# Side-chain edits in a nanobody designed against a PucR helix-turn-helix domain

The target is a PucR C-terminal helix-turn-helix domain-containing protein from Mycobacteriales, and the sequence used may represent just one domain. The site is mainly a helical surface near the C-terminus, bordered by the loops at both ends of the chain.

Target sequence: MLDTLGPLASDTANDARLRETLRVFLQAGSSYTAAAEKLLLHPNSVRYRVNRAIERRARPIGEDRLEVELALLACKHFQQAVLQAG

Starting nanobody: QVQLVESGGGLVQAGGTLKLSCAASGSSFDILIMAWYRQAPGKQRELVASITIDDSTNYADSVKGRFTISKDNAENTLYLRMNSLKPEDTAVYYCKAYMVPRRRLVSYWGQGTQVTVSS

Backbone model:
Amino acid sequence: MLDTLGPLASDTANDARLRETLRVFLQAGSSYTAAAEKLLLHPNSVRYRVNRAIERRARPIGEDRLEVELALLACKHFQQAVLQAG
Amino acid sequence: QVQLVESGGGLVQAGGTLKLSCAASGSSFDILIMAWYRQAPGKQRELVASITIDDSTNYADSVKGRFTISKDNAENTLYLRMNSLKPEDTAVYYCKAYMVPRRRLVSYWGQGTQVTVSS
Repeated sequence: MLDTLGPLASDTANDARLRETLRVFLQAGSSYTAAAEKLLLHPNSVRYRVNRAIERRARPIGEDRLEVELALLACKHFQQAVLQAG
Repeated sequence: QVQLVESGGGLVQAGGTLKLSCAASGSSFDILIMAWYRQAPGKQRELVASITIDDSTNYADSVKGRFTISKDNAENTLYLRMNSLKPEDTAVYYCKAYMVPRRRLVSYWGQGTQVTVSS
């Protein structure tokens, strides 16, 4: 889990915002406009946060997409039990 | 630990329909993602469809519009309804469950069920 998200798994308000944006983006088929509609944000804001999330994770999302989605879902559903102190 | 048992495979003519089931039993940990994979003879195992605990679904391009993934949380059962079957869909179909007991990302495979589509 933590190895999958790296610092993005931190229990901070900023990382939580990045995780939520990335999660919605991936669920929306990697569409900035679809994610922006769900998040009530401008697509440019979604692009910025997704890029920051990928940078915070320190590697791109490729063949491990389901593992990344799994880790993001774990953070959402189990919060303190899986987050690292920030 | 989770055990996964697939069923519903069989022989069907091209254009036909099958519904696969995958019954999950065992551990009390929540399953966050369930997926169907398939492997044709001489080919690599490939992702067919996935569904998350939040009911978000994704499909391989080769099955979009023909296959539907769904789940029944009360029965801990994953389904794959396959319409408009083609000979190219012939494969062993595997269920996979993803979960995070004690902060560890783990997954479990079923034993597979054979689907054969004749022309």

Residues are numbered sequentially along each chain, not by an antibody scheme. Every structure and effect described here comes from computational prediction, not measurement.

In the starting model, binder L32 and I33 in CDR1 lie against the helix carrying target L70 and L73. CDR2 meets target K76 and H77, and CDR3 reaches toward both termini. Each trial modifies the current lead, initially this design.

## CDR1 and CDR2 along the target helix

Trial 1 changes M to L at position 34, in CDR1, and predicted affinity increases. Neither side chain makes steady contact with the target, so any benefit is probably indirect, perhaps through packing within the nanobody. This variant becomes the current lead.

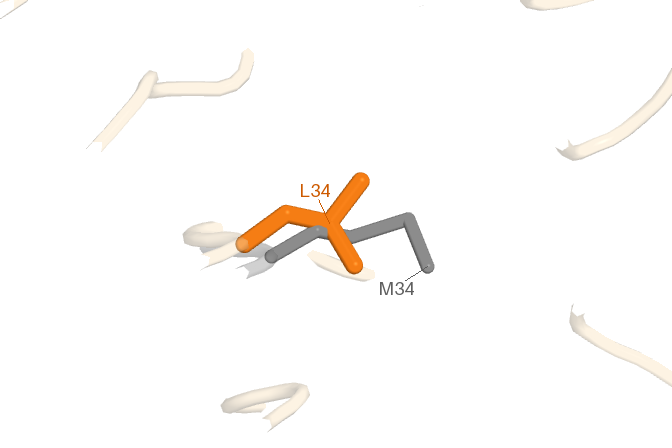
M to L at position 34, with the old side chain gray and the new one orange; target residues, blue in the close-ups, are too distant to appear here. Each close-up shows one of several predicted models, with close polar atoms joined by dashes; the text follows the consensus of the predictions, so the two can differ.

Trial 2 changes I to L at position 33, and the modelled interaction gets stronger. Isoleucine touches target L66, E69, L70 and L73, whereas leucine retains only L70. Elsewhere, binder I53 gains target L73 and F78, and binder L105 gains E67, while binder L47, S56 and V100 lose L66, Q27 and L70, respectively. Moving the branch point of the side chain may let the loops settle differently. The edit is kept.

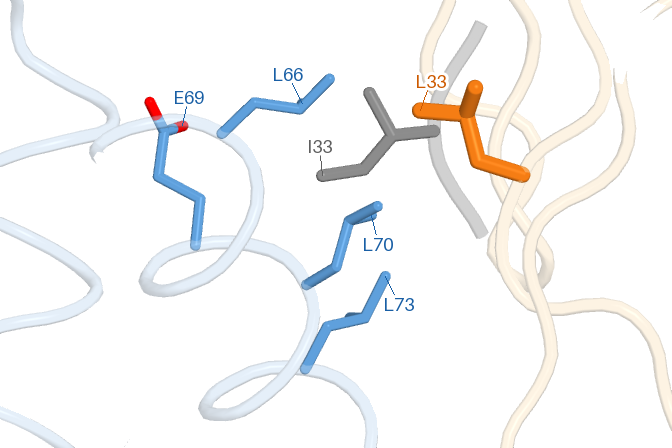
I to L at position 33, beside target L66, E69, L70 and L73.

Trial 3 makes two CDR2 edits, T to N at position 52 and S to V at position 56, and predicted affinity is higher. N52 rests on target L73, as threonine does. V56 packs against target Q27, which serine only grazes, while binder I53 loses target F78. The added nonpolar surface at 56 may help, but the two effects cannot be separated. Both edits carry forward.

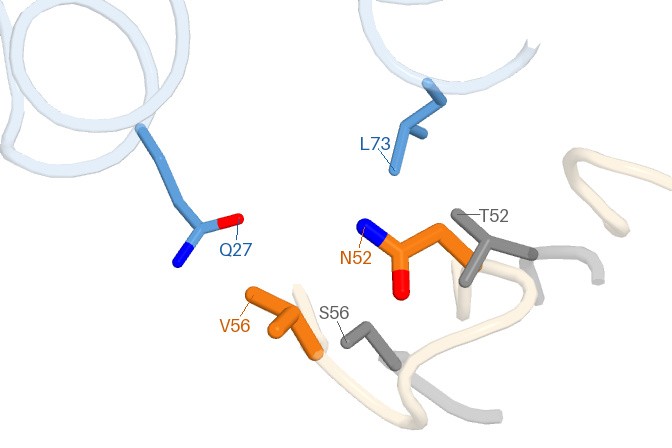
T to N at position 52 and S to V at position 56, with target L73 and Q27.

Trial 4 combines D to L at position 30, L to V at position 33 and I to P at position 53. Predicted affinity decreases sharply. The original residues touch target F78, L70 and H77, respectively, but the variant cannot be placed reliably on the target. A shorter side chain at 33 or proline's constraint on CDR2 could be responsible. The current lead stands.

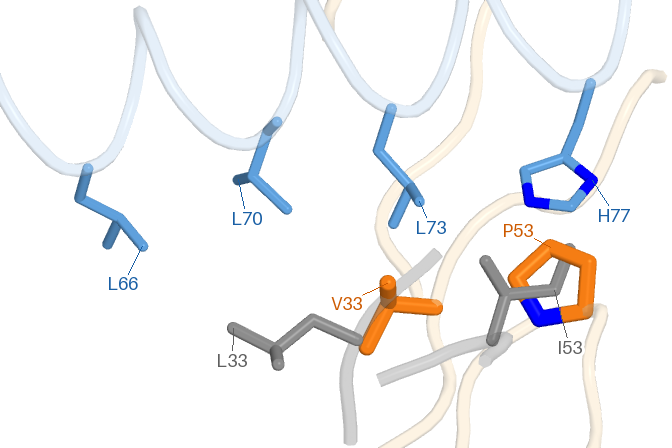
I to P at position 53 and L to V at position 33, near target L66, L70, L73 and H77.

## CDR3 and the edges of the site

Trial 5 changes M to V at position 99, in CDR3, leaving predicted affinity essentially unchanged. Neither residue engages the target consistently, and the edit is not adopted.

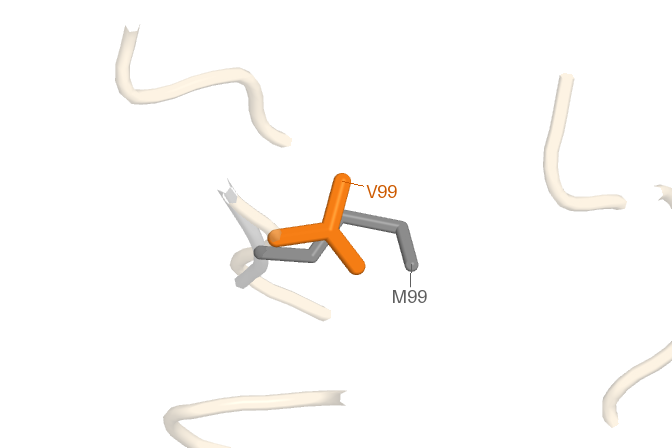
M to V at position 99, with no target residue close enough to draw.

In trial 6, the edits are D to V at position 30, V to S at position 56 and R to Q at position 103; the modelled interaction gets weaker. V30 still touches target F78, and S56 replaces packing on target Q27 with a hydrogen bond. Q103 preserves the backbone-to-backbone bond with target M1 and the contact with V82, but it packs on A81 and bonds to that residue's backbone instead of L83's. The new polar contacts evidently do not compensate, and all three edits are dropped.

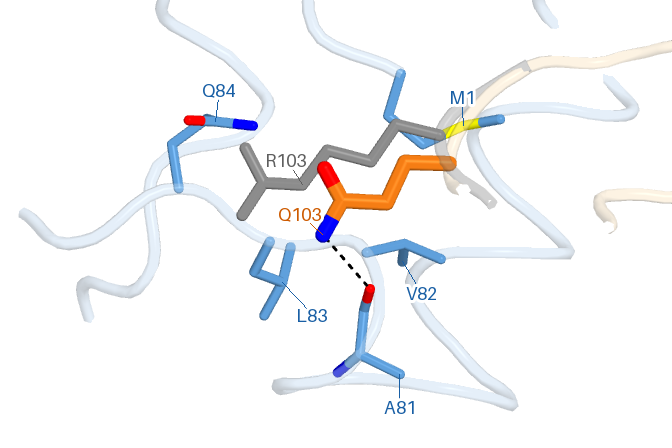
R to Q at position 103, with target M1, A81, V82, L83 and Q84.

Trial 7 changes D to N at position 30, and predicted affinity holds about level. Both residues lie against target F78, suggesting that this contact does not need the negative charge. The current lead retains D30.

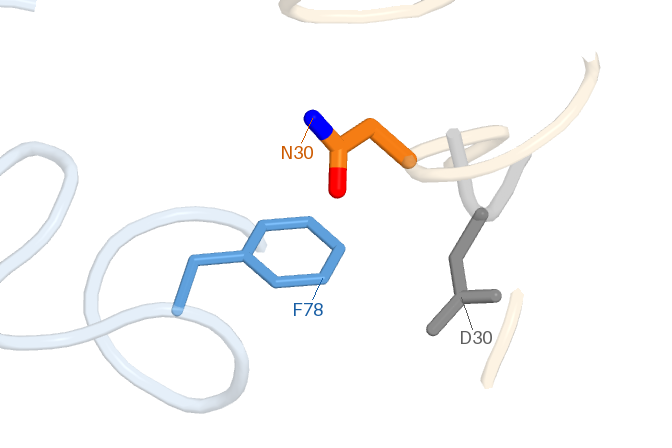
D to N at position 30, next to target F78.

Trial 8, V to F at position 100, leaves the modelled interaction about as strong as before. Valine touches target M1, while the larger ring reaches L2, L70, A71 and A74. There appears to be room for an aromatic group, but no advantage in filling it. V100 stays.

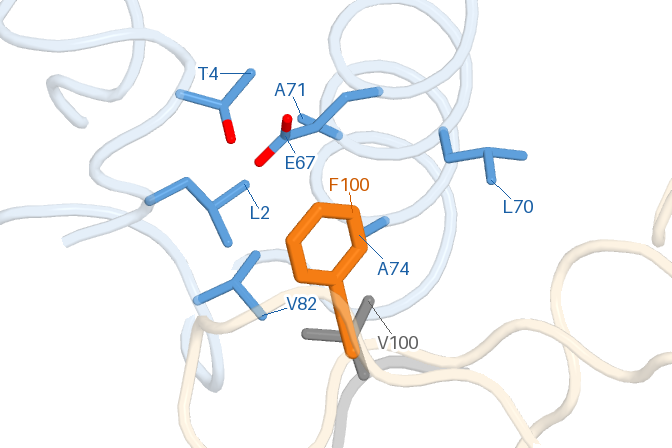
V to F at position 100, among target residues including L2, L70, A71 and A74.

## The H77 and F78 face and the neighboring termini

Trial 9 changes I to N at position 53, and predicted affinity is much lower. Asparagine still touches target H77, but in CDR3, binder R103 loses its hydrogen bond to the target L83 backbone. Because the two side chains are similar in size, the histidine ring seems to favor a nonpolar partner. The edit is rejected.

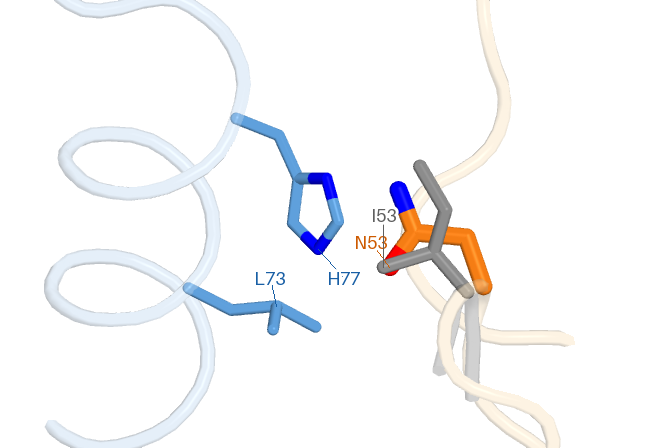
I to N at position 53, beside target L73 and H77.

Trial 10 brings together D to Y at position 30, L to I at position 32 and I to S at position 53. The modelled interaction gets far weaker. Y30 adds target A81 to its F78 contact, I32 keeps L70, L73 and A74 but loses F78, and S53 adds a hydrogen bond to H77. Binder V100 gains target F78 and V82, while binder V56 loses Q27. A polar residue at 53 is a plausible cause given trial 9, though the other edits may contribute. None is kept.

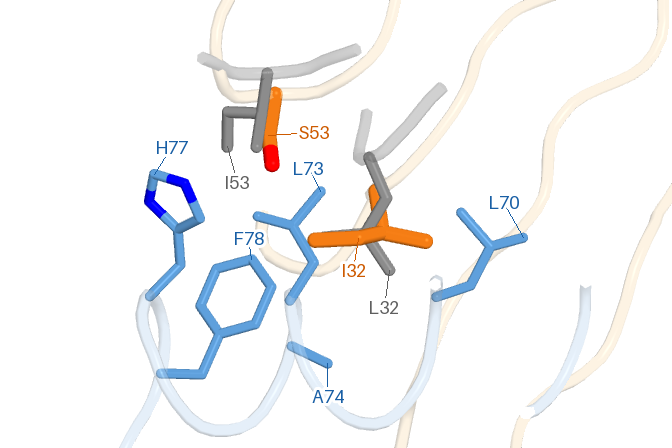
L to I at position 32 and I to S at position 53, facing target L70, L73, A74, H77 and F78.

Trial 11 pairs D to V at position 30 with R to M at position 103, and predicted affinity decreases. V30 maintains contact with target F78. M103 keeps the main-chain bond to target M1 but loses V82 and the bond to the L83 backbone, which its side chain has no donor to make. Trial 6 also contains V30, so neither result isolates the arginine. The current lead is unchanged.

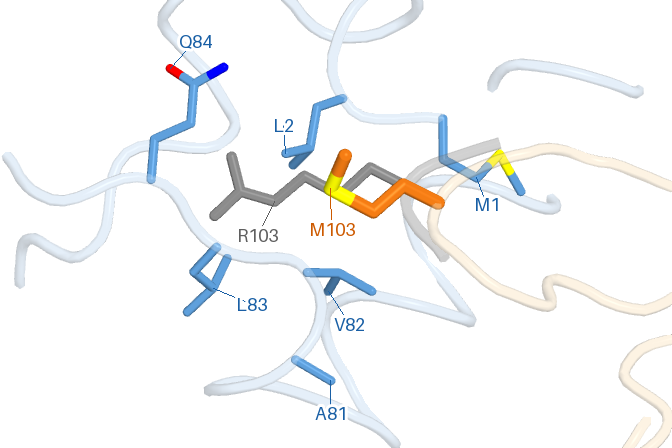
R to M at position 103, near target M1, A81, V82 and L83.

With L to I at position 105 in trial 12, predicted affinity stays about the same. Isoleucine keeps target L70 and trades E67 for M1 and A71. This largely nonpolar patch seems to accept either isomer, and leucine is retained.

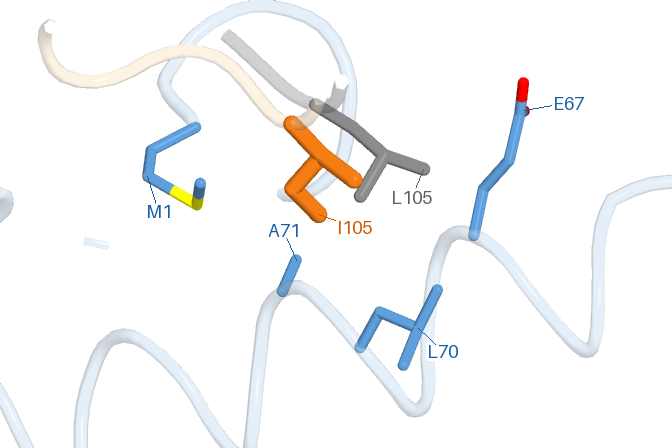
L to I at position 105, with target M1, E67, L70 and A71.

Trial 13 combines R to M at position 103 with L to R at position 105, and predicted affinity is far lower. M103 loses the arginine's contacts and only brushes target A81. R105 gives up target E67 and L70 for a hydrogen bond to T4, and binder V100 loses target M1. The decline exceeds that in trial 11, which also has M103, suggesting that a charged side chain suits position 105 poorly. Both edits are discarded.

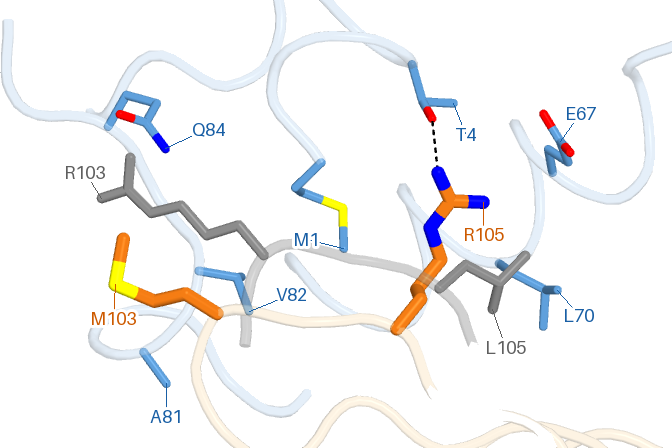
R to M at position 103 and L to R at position 105, with target residues including M1, T4, E67, L70 and A81.

Trial 14 changes L to N at position 32, and the modelled interaction gets much weaker. Leucine spans target L70, L73, A74 and F78; with asparagine, the model finds no dependable binding arrangement. A polar amide is probably costly to bury against this hydrophobic surface. L32 remains.

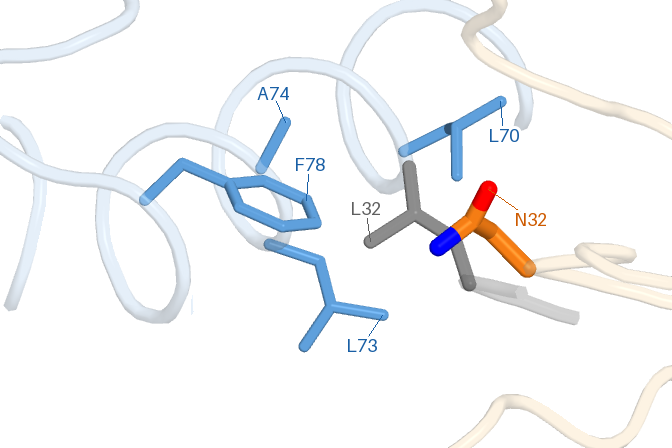
L to N at position 32, against target L70, L73, A74 and F78.

## CDR1 and CDR3 around F78 and the terminal loops

Trial 15 changes F to A at position 29, D to N at position 30 and P to E at position 101. Predicted affinity increases. Unlike phenylalanine, A29 lightly touches target F78; N30 keeps its F78 contact, and neither residue at 101 has a steady partner. Binder V100 gains target F78, and binder L105 gains A71. Since N30 alone makes little difference, the edits at 29 or 101 may help by reshaping their loops. All three enter the current lead.

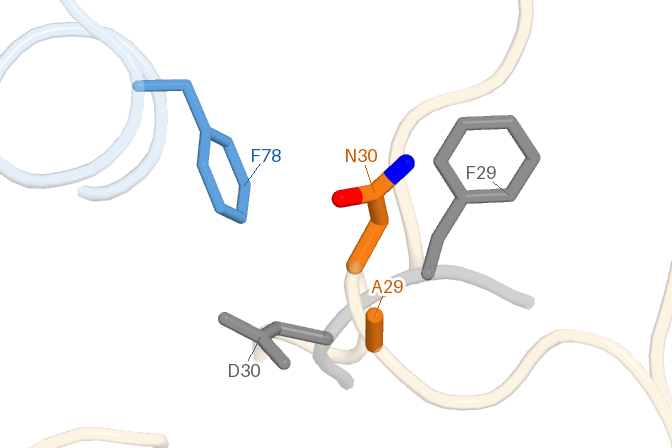
F to A at position 29 and D to N at position 30, near target F78.

Trial 16 changes N to W at position 52, R to Y at position 103 and L to M at position 105. Predicted affinity decreases substantially. W52 spreads from target L73 onto L66, E69 and L70. Y103 gains target V82 and keeps M1 and A81, but loses the bonds to the Q80 and L83 backbone, while M105 loses target E67 and A71. Binder I53 gains target L73, and binder D54 exchanges its links to K76 and H77 for a salt bridge with R23. The bulky tryptophan may displace CDR2, although no edit is isolated. The variant is set aside.

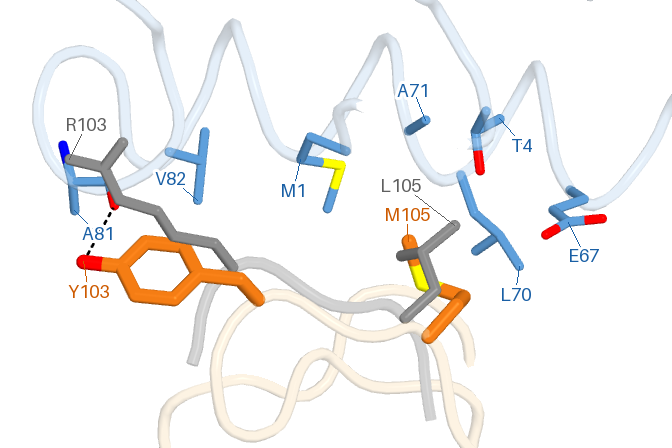
R to Y at position 103 and L to M at position 105, with target residues including M1, E67, L70, A71, A81 and V82.

## The interface as a whole

The best design comes from trial 15 and carries A29, N30, L33, L34, N52, V56 and E101. Its predicted affinity is much higher than that of the starting nanobody, and its interface is modelled with confidence.

Final nanobody: QVQLVESGGGLVQAGGTLKLSCAASGSSANILLLAWYRQAPGKQRELVASINIDDVTNYADSVKGRFTISKDNAENTLYLRMNSLKPEDTAVYYCKAYMVERRRLVSYWGQGTQVTVSS

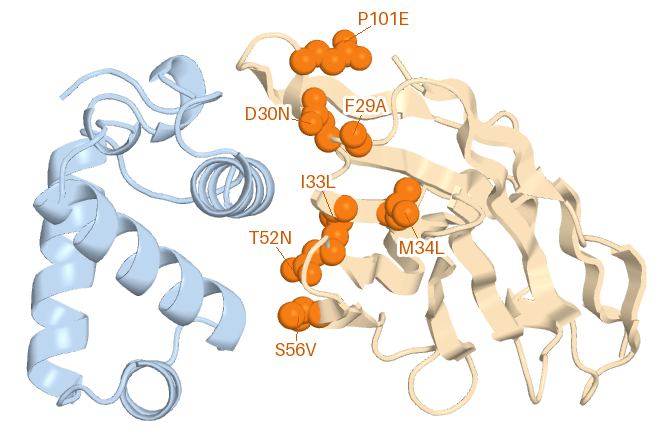
The final complex, with the target pale blue, the binder pale orange and side chains that differ from the start as orange spheres.

The predictions favor nonpolar side chains along the target helix. The clearest cases are binder L32, covering target L70, L73, A74 and F78, and binder I53 against H77. Leucine is preferred to isoleucine at 33 and to methionine at 34. Position 105 accepts leucine or isoleucine over target L70, and position 100 accepts valine or phenylalanine.

Polar contacts surround this core. Binder D54 pairs with target K76 and H77, binder R104 forms a salt bridge with target D3, and binder R103 bonds to the backbone of target M1, Q80, A81 and L83. Keeping R103, along with N52 and V56, is favored, although the evidence comes only from combined edits.

The models argue against polar residues at 32 and 53 and, less certainly, against charge at 105 or great bulk at 52. More contact does not by itself raise predicted affinity, and residues with little or no target contact can still matter.